The target is a TetR family transcriptional regulator, and the sequence shown may be only one domain of it.

Target sequence: MPSDSSSATPRERLLDAAGELFYLEGVHVGVDAVCKAAGVSKKSMYQLFRSKDALIAGSLTSVGVEFLAALMPGTGRDGRSPRERILHIFERQDQMSELQAFRGCPFVNTATELKQPGHPGSVVARAFKQQMTDFFHTEAIAAGIADPAMLAAQLTMVFDGASARAVVRGQPLGGVGIAMASAILSTSGLTEASAQQNRERRRRLRNQRHGMFR

Starting minibinder, 73 residues, which serves as the first template: VTEEDLDRMTNEELKALIRRLFREAKEKMKRGGSSRDQWTNFKAFMFLAAQGVENLDRDTLKAVLRILIRLLR

Modelled complex:
């Protein structure tokens, strides 16, 4: 649930302002501009975050939680196949690319702007990208794919490339990320037909268990 | 739509209203205005997209609807 800005703490206002400015304009945006946008003194900012590097890392963490939550299917069982759950991420990316504020993947953006793998912001970016790769890996295993690590890496690369494409072109993706992910899934043996078979098999197994005891 | 209207609706009616208003909000968000408006819309989209409507309790359904109604004003 988003905060009411009239009751937000200085820390919350700094995270929101930094998240906005760093995503829309880049991590080069100065502390003065962030503090001005947040209505917080520079003294208070340094008491809360100690450095610009910490502010970058903290704001990316806050945005990153929201960004991944918007992309990911729920953690519970929802009856969808691994193929459907993977494509959900690309469908959400496609929808995000239609929004005027879309600037691509905040994790890739931050890491490439910083260029330093040891920077706290780059460490945060890497951790969030690993969460996305881990999701793909889990779904690939559930689907019985022979090389789930390779598929997960390929899907992450498609996500990153599609995000960058929307930024470079200044246009929505128009389904191109979905199409590329679909093609990779099909080549790996994770087709629409196998997705339907997996859903039907799960339904049959649930029904057989119920019928055996009834 | 008032708080009293929300209190009278069933959970299924609340879910249907959320789906309808989310579609309207998404179309409004595509048009965007100032840079601040565009960011606010992006944050709202991320929050709303993260909601799994089928599994939300009644209090959360109403909270999501309040956000959508404010966004569409």
């Amino acid at each position: 649930m988003p905060s009411d800005s009239s009751s937000a703490t200085p820390r919350e206002r700094l995270l929101d302002a930094a998240g906005e400015l760093f995503y829309l304009e880049g991590v080069h945006v100065g502390v003065d501009a962030v503090c001005k946008a947040a209505g917080v003194s520079k003294k208070s900012m340094y008491q809360l975050f100690r450095s610009k590097d910490a502010l970058i890392a903290g704001s990316l963490t806050s945005v990153g939680v929201e960004f991944l939550a918007a992309l990911m299917p729920g953690t519970g069982r929802d009856g969808r196949s691994p193929r459907e759950r993977i494509l959900h991420i690309f469908e959400r990316q496609d929808q995000m690319s239609e929004l005027q504020a879309f600037r691509g993947c905040p994790f890739v953006n931050t890491a490439t702007e910083l260029k330093q793998p040891g920077h706290p912001g780059s460490v945060v970016a890497r951790a969030f990208k690993q969460q996305m790769t881990d999701f793909f890996h889990t779904e690939a295993i559930a689907a019985g794919i022979a090389d789930p690590a390779m598929l997960a890496a390929q899907l992450t690369m498609v996500f990153d490339g599609a995000s960058a494409r929307a930024v470079v072109r200044g246009q929505p993706l128009g389904g191109v990320g979905i199409a590329m992910a679909s093609a990779i899934l099909s080549t790996s043996g994770l087709t629409e037909a196998s997705a339907q078979q997996n859903r039907e098999r799960r339904r049959r197994l649930r029904n057989q268990r119920h019928g055996m005891f009834r | 739509v008032t708080e009293e209207d929300l209190d009278r609706m069933t959970n299924e009616e609340l879910k249907a209203l959320i789906r309808r208003l989310f579609r309207e909000a998404k179309e409004k968000m595509k048009r965007g205005g100032s840079s601040r408006d565009q960011w606010t819309n992006f944050k709202a989209f991320m929050f709303l997209a993260a909601q799994g409507v089928e599994n939300l309790d009644r209090d959360t359904l109403k909270a999501v609807l309040r956000i959508l109604i404010r966004l569409l004003r």

All structures and binding outcomes below are computed by a structure prediction model; no assay has measured any of them.

### Candidate 1: positions 45 and 47

This candidate puts leucine in place of both Phe45 and Phe47, in the binder's third helix. In the template, Phe45 lies against the target's Gln95, Met96 and Leu99, while Phe47 touches the target's Met1. Our calculations indicate that the pair strongly disfavors complex formation. The model no longer settles on a position for the binder, so no new contacts can be read. Leucine is still greasy but smaller and not aromatic, and the lost ring contact may matter, though the two mutations cannot be separated. The template stays.

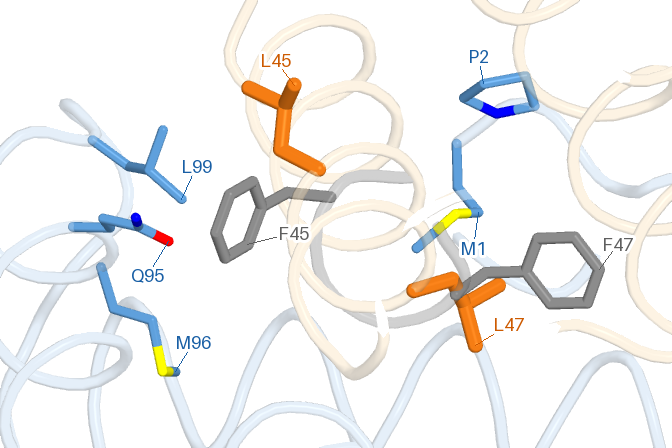
Leucine in place of Phe45 and Phe47, with the old side chains gray, the new ones orange and the target's Met1, Pro2, Gln95, Met96 and Leu99 blue. In every panel, a dashed line is a polar contact in that particular model; the text follows the consensus of the predictions, so the two can differ.

### Candidate 2: positions 30, 31 and 46

Here asparagine replaces Lys30, glutamine replaces Arg31 and lysine replaces Met46. Lys30, in helix 2, forms a salt bridge with the target's Glu98, and its backbone hydrogen-bonds to Gln100. Arg31 makes only slight contact with Gln100. Met46, in helix 3, rests on the target's Glu66, Phe67 and Ala70. Set against the template, the computed result is negative for binding. The binder shifts: Asn30 hydrogen-bonds to the target's backbone at Glu98 and Gln100, Lys46 pairs with Glu66, and Lys26 picks up a salt bridge with Glu98. Lys46 loses the contact with Phe67, and a charged side chain probably suits that greasy surface less well than methionine. The template is unchanged.

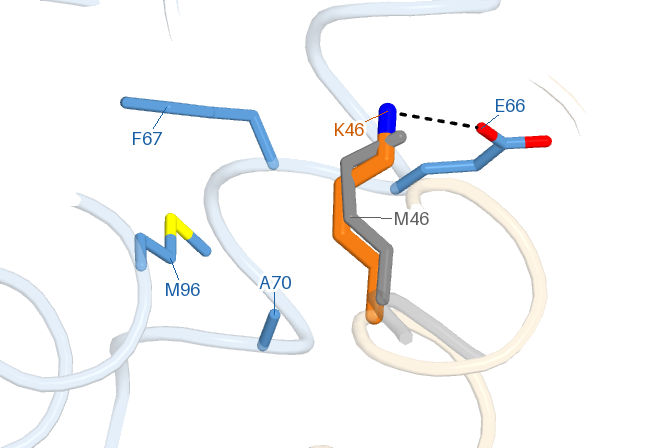
Lysine in place of Met46, near the target's Glu66, Phe67, Ala70 and Met96.

### Candidate 3: positions 35, 45 and 50

Three helix 3 mutations come together: aspartate in place of Ser35, methionine in place of Phe45 and isoleucine in place of Ala50. Ser35 lightly touches the target's Glu20 and Leu24, Phe45 covers Gln95, Met96 and Leu99, and Ala50 sits against Ala69. The sequence containing all three is predicted to bind the target much more loosely, and the model finds no dependable placement for it. One plausible contribution is charge, since Asp35 would bring a negative group near the target's Glu20. The template carries on as before.

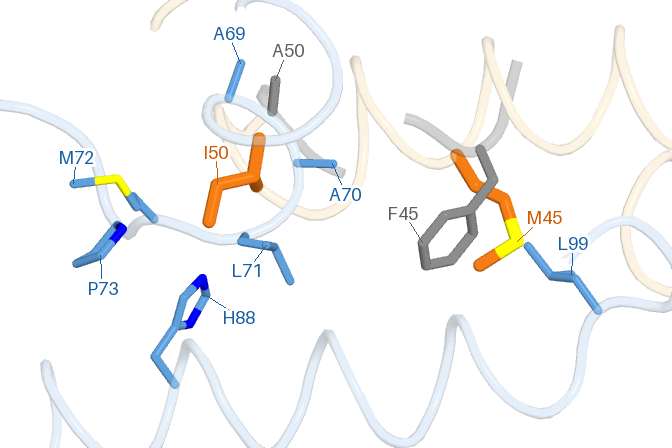
Isoleucine in place of Ala50 and methionine in place of Phe45, with the target's Ala69, Ala70, Leu71, Met72, Pro73, His88 and Leu99.

### Candidate 4: positions 32, 46 and 63

Leucine replaces Gly32, glycine replaces Met46 and phenylalanine replaces Ala63. Gly32, in the loop between helices 2 and 3, just reaches the target's Gln100. Met46 covers Glu66, Phe67 and Ala70, and Ala63, in helix 4, has no steady contact with the target. Probably, this set leaves the binder holding the target far less tightly, by prediction. No reliable new contacts emerge. Glycine has no side chain with which to replace methionine's greasy contact, a likely handicap, but the other two mutations may share the blame. The template is kept.

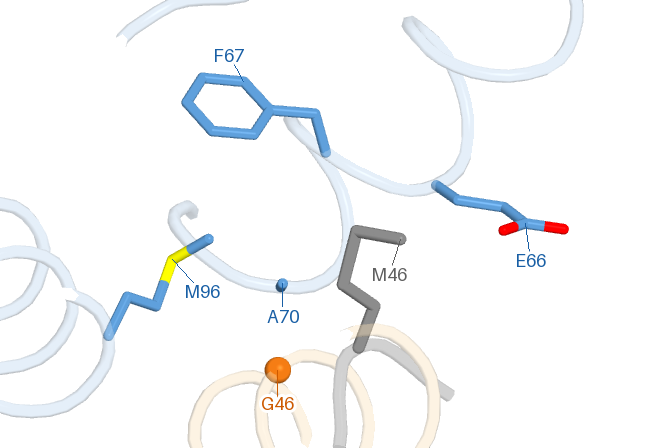
Glycine in place of Met46, beside the target's Glu66, Phe67, Ala70 and Met96.

### Candidate 5: positions 30, 39 and 46

This candidate combines arginine in place of Lys30, isoleucine in place of Trp39 and asparagine in place of Met46. Lys30 pairs with the target's Glu98. Trp39 spreads over Gly19, Glu20, Tyr23 and Leu24, and Met46 rests on Glu66, Phe67 and Ala70. Our calculations indicate that the combination strongly disfavors complex formation. The binder has no trustworthy predicted position. Arginine keeps the positive charge at 30, so the likelier losses are tryptophan's broad aromatic surface and methionine's greasy one, though nothing here tells them apart. The template remains in use.

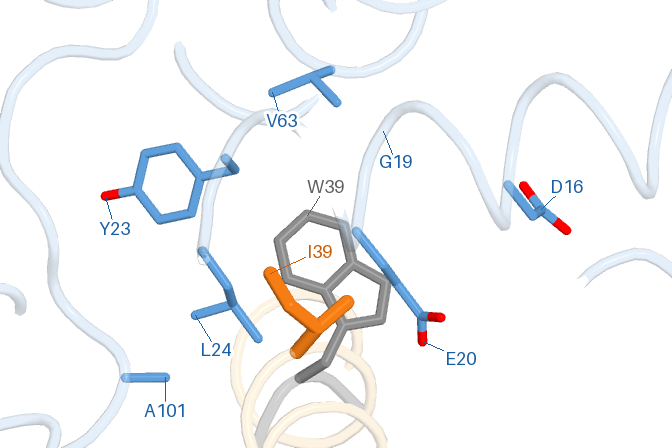
Isoleucine in place of Trp39, with the target's Asp16, Gly19, Glu20, Tyr23, Leu24, Val63 and Ala101.

### Candidate 6: positions 29 and 35

Isoleucine replaces Met29 in helix 2, and asparagine replaces Ser35 in helix 3. Both old residues sit at the edge of the interface: Met29 grazes the target's Leu99, and Ser35 grazes Glu20 and Leu24. Measured against the template, the computed outcome is negative for binding. Yet the visible contacts grow: Ile29 now presses on Leu99, Asn35 on Leu24, and the binder's unchanged Trp39 gains a hydrogen bond to Asp16. These gains do not explain the drop. The template stands.

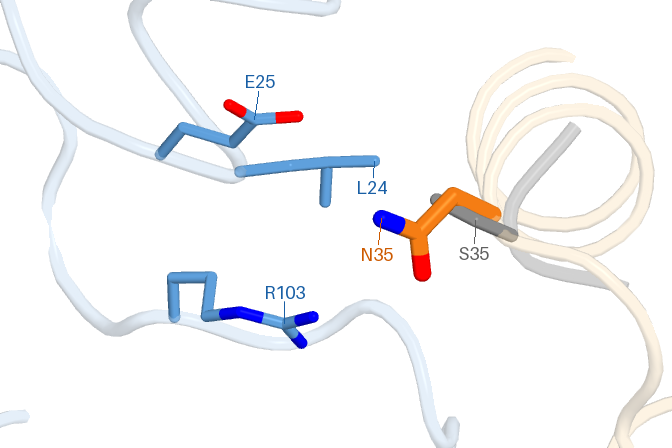
Asparagine in place of Ser35, near the target's Leu24, Glu25 and Arg103.

### Candidate 7: positions 29, 36 and 42

Alanine takes the place of Met29, isoleucine that of Arg36 and tryptophan that of Phe42. Met29 touches Leu99 lightly. Arg36 forms salt bridges with the target's Asp16 and Glu20, and Phe42 is surrounded by Tyr23, Met96, Leu99, Ala101 and Phe102. The sequence containing these mutations is predicted to bind the target much more loosely, with no settled pose. Isoleucine cannot answer the two acidic residues that arginine pairs with, and tryptophan may be too large for phenylalanine's place; either could contribute. The template is retained.

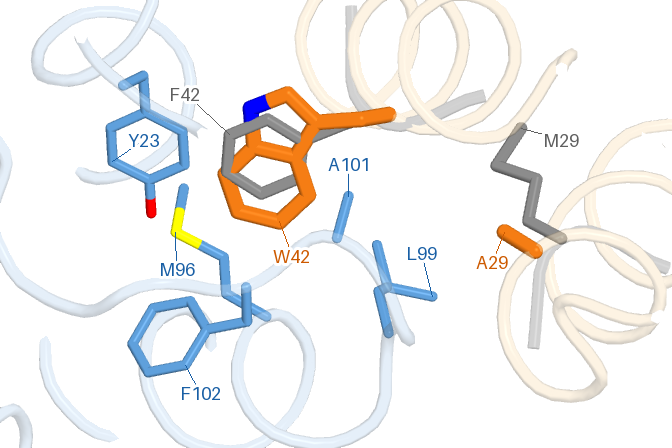
Tryptophan in place of Phe42 and alanine in place of Met29, with the target's Tyr23, Met96, Leu99, Ala101 and Phe102.

### Candidate 8: positions 3, 47 and 48

Aspartate replaces Glu3 in helix 1, tyrosine replaces Phe47 and alanine replaces Leu48. Of the three original residues, only Phe47 has a steady partner on the target, Met1. Probably, the set leaves the binder gripping the target far less tightly, according to the model, which cannot place it with confidence. The lost contacts are too few to account for so large a fall. Trimming Leu48 to alanine removes greasy bulk that may support the binder itself, but that is only a possibility. The template does not change.

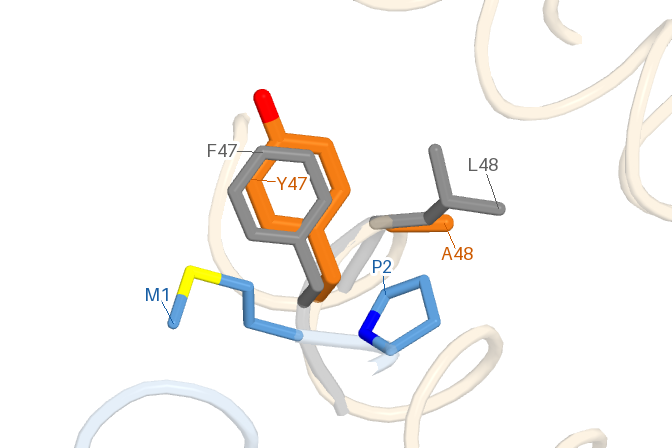
Tyrosine in place of Phe47 and alanine in place of Leu48, near the target's Met1 and Pro2.

### Candidate 9: positions 26 and 60

Histidine goes in place of Lys26 in helix 2, and alanine in place of Thr60 in helix 4. Lys26 only brushes the target's Gln95, and Thr60 has no steady target contact. Our calculations indicate that the pair strongly favors complex formation. The His26 side chain hydrogen-bonds to the backbone of Gln95 and rests on Gln95 and Glu98. Phe22 reaches Arg92 and Gln38 hydrogen-bonds to Gln100, while Lys43 gives up its salt bridge with Asp16 and Trp39 its contact with Gly19. Histidine's polar ring plausibly helps, but the mixed changes do not explain the size of the gain, and Ala60 still touches nothing on the target. This candidate becomes the template, carrying His26 and Ala60.

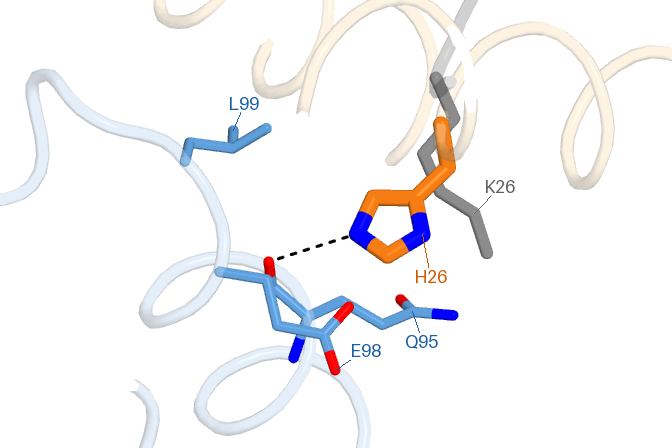
Histidine in place of Lys26, with the target's Gln95, Glu98 and Leu99.

### Candidate 10: positions 22 and 38

Isoleucine replaces Phe22 and phenylalanine replaces Gln38. In the new template, Phe22 lies against the target's Arg92, and Gln38 both touches and hydrogen-bonds to Gln100. Compared with that template, the computed result is strongly negative for binding, and no dependable pose remains. Phenylalanine cannot make the side-chain hydrogen bond that glutamine offers to polar Gln100, which may be part of the cost; the change at 22 may be another. The template with His26 and Ala60 stays.

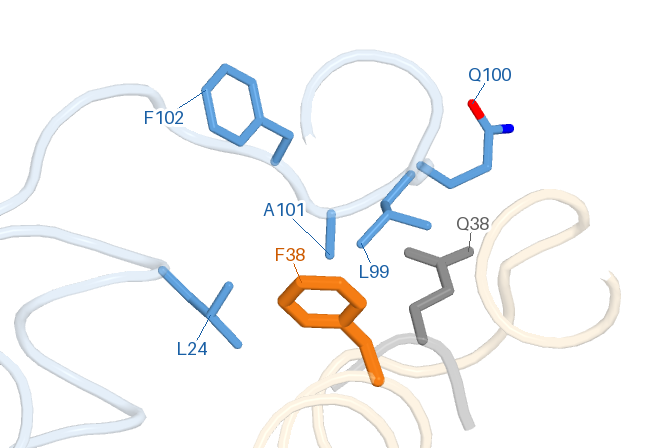
Phenylalanine in place of Gln38, near the target's Leu24, Leu99, Gln100, Ala101 and Phe102.

### Candidate 11: positions 26, 30 and 47

Lysine returns in place of His26, alanine replaces Lys30 and tyrosine replaces Phe47. His26 holds the backbone of Gln95 and touches Glu98, Lys30 forms a salt bridge with Glu98, and Phe47 has no steady target contact in this template. The sequence containing all three is predicted to bind the target more tightly. The binder shifts, and Lys26 now forms the salt bridge with Glu98 while also meeting Leu99. Ala30 and Met29 rest on Gln100, and Tyr47 touches nothing steadily. A positive charge thus still faces acidic Glu98, now from position 26, which may explain why losing Lys30 is tolerated. The three mutations are not separated. This candidate is the new template, with Lys26, Ala30, Tyr47 and Ala60.

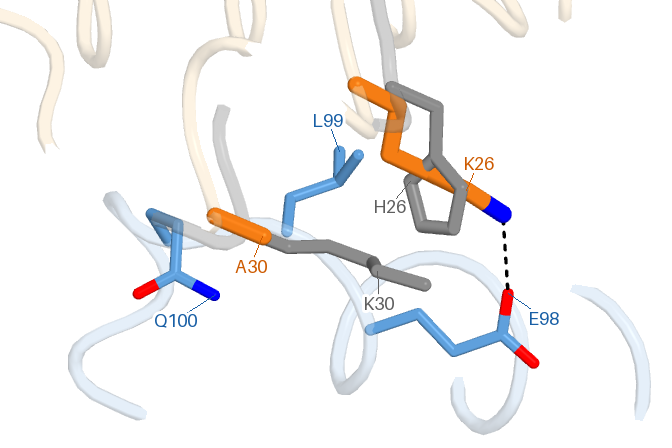
Lysine in place of His26 and alanine in place of Lys30, with the old binder laid onto the new pose and the target's Glu98, Leu99 and Gln100.

### Candidate 12: positions 38 and 56

Alanine replaces Gln38, which lies on the target's Gln100 and Ala101, and isoleucine replaces Leu56, a loop residue without steady target contact. Probably, the two leave the binder holding the target less tightly, by prediction. Ala38 still meets Gln100 and Ala101, but Lys26 loses Leu99 and Ala30 loses Gln100. Alanine is smaller and lacks glutamine's polar group, so a weaker hold on this loop is plausible. The template is not replaced.

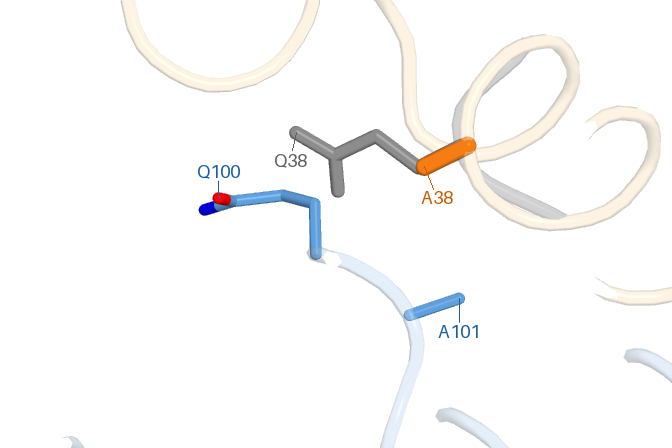
Alanine in place of Gln38, beside the target's Gln100 and Ala101.

### Candidate 13: positions 45 and 50

Asparagine replaces Phe45 and methionine replaces Ala50. Phe45 covers the target's Gln95, Met96 and Leu99; Ala50 fits against Ala69. Our calculations indicate that the pair strongly disfavors complex formation, leaving no settled placement. Asparagine puts a polar group where an aromatic ring met greasy residues, and methionine adds bulk beside Ala69. Either may hurt. The template holds.

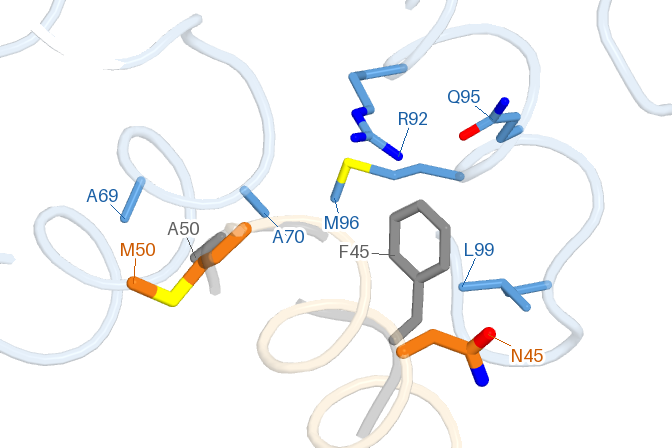
Asparagine in place of Phe45 and methionine in place of Ala50, with the target's Ala69, Ala70, Arg92, Gln95, Met96 and Leu99.

### Candidate 14: positions 39 and 42

Asparagine replaces Trp39 and tyrosine replaces Phe42. Trp39 covers Gly19, Glu20, Tyr23 and Leu24 on the target, and Phe42 meets Tyr23, Met96, Leu99, Ala101 and Phe102. Against the template, the computed outcome is strongly negative for binding, with no reliable pose. Tyrosine keeps the ring at 42 but adds a polar hydroxyl, whereas asparagine gives up the aromatic surface at 39 altogether; the latter looks the heavier loss, though this is unproven. The template is untouched.

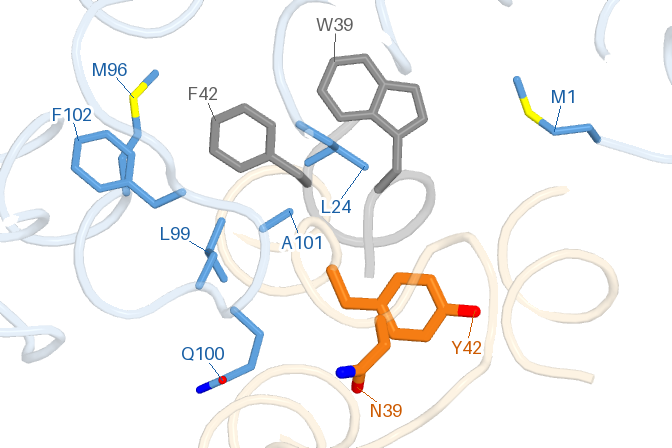
Tyrosine in place of Phe42 and asparagine in place of Trp39, with the variant laid onto the earlier design's pose and the target's Met1, Leu24, Met96, Leu99, Gln100, Ala101 and Phe102.

### Candidate 15: positions 39, 50 and 70

Arginine replaces Trp39, methionine replaces Ala50 and glutamate replaces Arg70. Trp39 and Ala50 hold the same target residues as before, Gly19 to Leu24 and Ala69 respectively; Arg70, in helix 4, has no steady target contact. The sequence containing these mutations is predicted to bind the target much more loosely, and its position is unresolved. Arginine could in principle meet acidic Glu20, but it lacks tryptophan's aromatic surface, a likely part of the loss. The template stays in place.

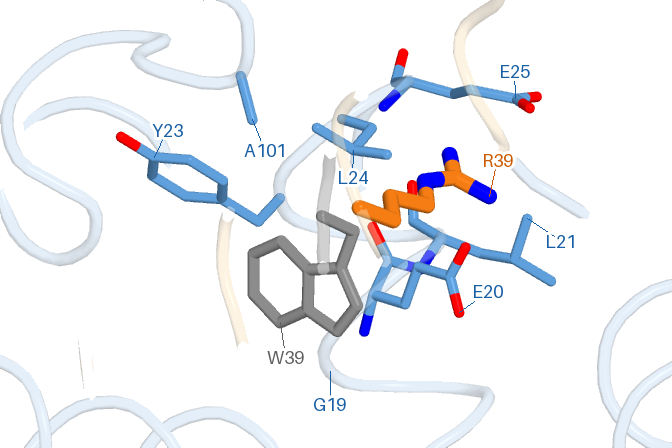
Arginine in place of Trp39, with the variant laid onto the earlier design's pose and the target's Gly19, Glu20, Leu21, Tyr23, Leu24, Glu25 and Ala101.

### Candidate 16: positions 30, 41 and 58

Lysine returns in place of Ala30, phenylalanine replaces Asn41 and histidine replaces Arg58. Ala30 rests on the target's Gln100, Asn41 grazes Leu99, and Arg58 has no steady target contact. Probably, the set leaves the binder holding the target about as tightly, by prediction. Phe41 now presses on Leu99, but Lys30 scarcely meets Gln100, and Lys26 and Met29 lose their contacts with Leu99 and Gln100. Gains and losses may simply offset each other. With no improvement, the template is kept.

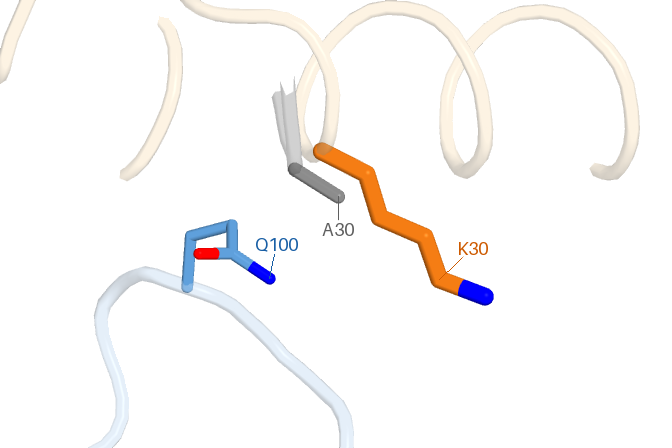
Lysine in place of Ala30, near the target's Gln100.

### Candidate 17: positions 41 and 70

Threonine replaces Asn41, which grazes the target's Leu99, and lysine replaces Arg70, which has no steady target contact. Our calculations indicate that the pair is neutral toward complex formation. Thr41 loses the faint touch on Leu99, and Ala30 loses Gln100. Lysine preserves the positive charge at 70, and neither position had much contact to lose, which fits the small effect. The template is not displaced.

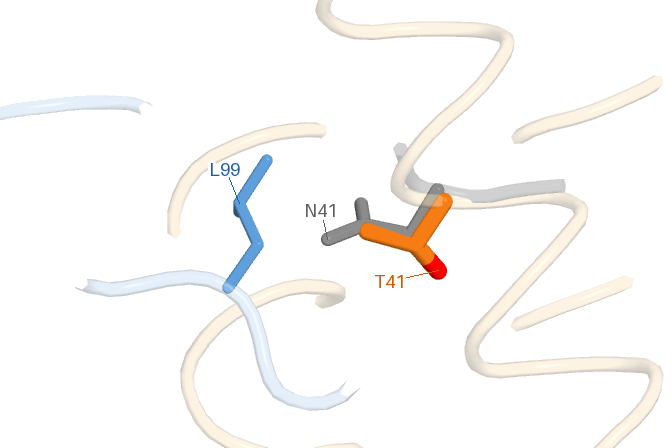
Threonine in place of Asn41, near the target's Leu99.

### Candidate 18: positions 45 and 49

Serine replaces Phe45, which covers Gln95, Met96 and Leu99, and phenylalanine replaces Ala49, which sits on the target's Ala70 and Arg92. Relative to the template, the computed result is negative for binding. Ser45 keeps only Leu99, while Phe49 extends to Gln95 and Met96. Arg36 gains a salt bridge with Asp16, and Trp39 a hydrogen bond to it. The new ring at 49 apparently does not make up for the one lost at 45, though the pair is not separated. The template remains.

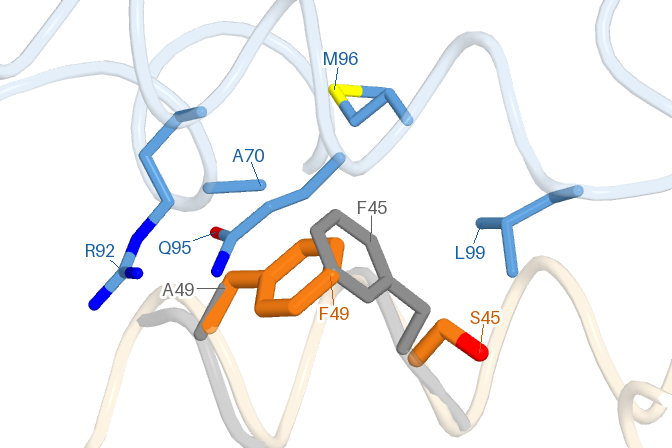
Phenylalanine in place of Ala49 and serine in place of Phe45, with the target's Ala70, Arg92, Gln95, Met96 and Leu99.

### The final design

The best design is candidate 11, predicted to bind far better than the starting sequence. Because lysine returned at 26, it differs from the start at only three positions: Ala30, Tyr47 and Ala60. Only Ala30 has a steady target contact.

Final sequence: VTEEDLDRMTNEELKALIRRLFREAKEKMARGGSSRDQWTNFKAFMYLAAQGVENLDRDALKAVLRILIRLLR

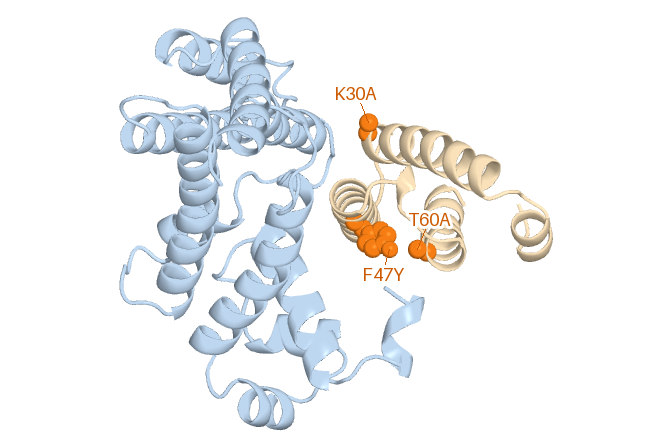
The whole final complex, with the target pale blue, the binder pale orange and the side chains that differ from the start shown as orange spheres.

### What this target wants from a binder

The predictions favor a third helix that presents a greasy, largely aromatic face. Phe42 and Phe45 fill the area around the target's Met96 and Leu99, and Trp39 covers Gly19 to Leu24. Every candidate that altered one of these three scored worse, even when the replacement was greasy or aromatic, but always alongside other mutations. Met46 suits the patch formed by Glu66, Phe67 and Ala70; lysine, glycine and asparagine there all came with losses. At position 50, a small residue beside Ala69 looks safest, since isoleucine and methionine both appeared in failing combinations.

Around that face, charge should complement the target's acidic residues. Arg36 answers Glu20, Lys43 answers Asp16 and Glu66, and Lys26 answers Glu98. With Lys26 in that role, position 30 tolerates alanine or lysine. Gln38 is worth keeping against Gln100 and Ala101, as both phenylalanine and alanine accompanied weaker predictions.

Positions 41, 58 and 70 offer some freedom, although glutamate at 70 appeared in a failing set. Avoid polar replacements in the aromatic face, added bulk at position 50 and acidic residues near Glu20. Added contacts alone are a poor guide: candidates 6 and 18 gained several and were still predicted to bind less well. Since no mutation was tried alone, each of these preferences still needs testing singly.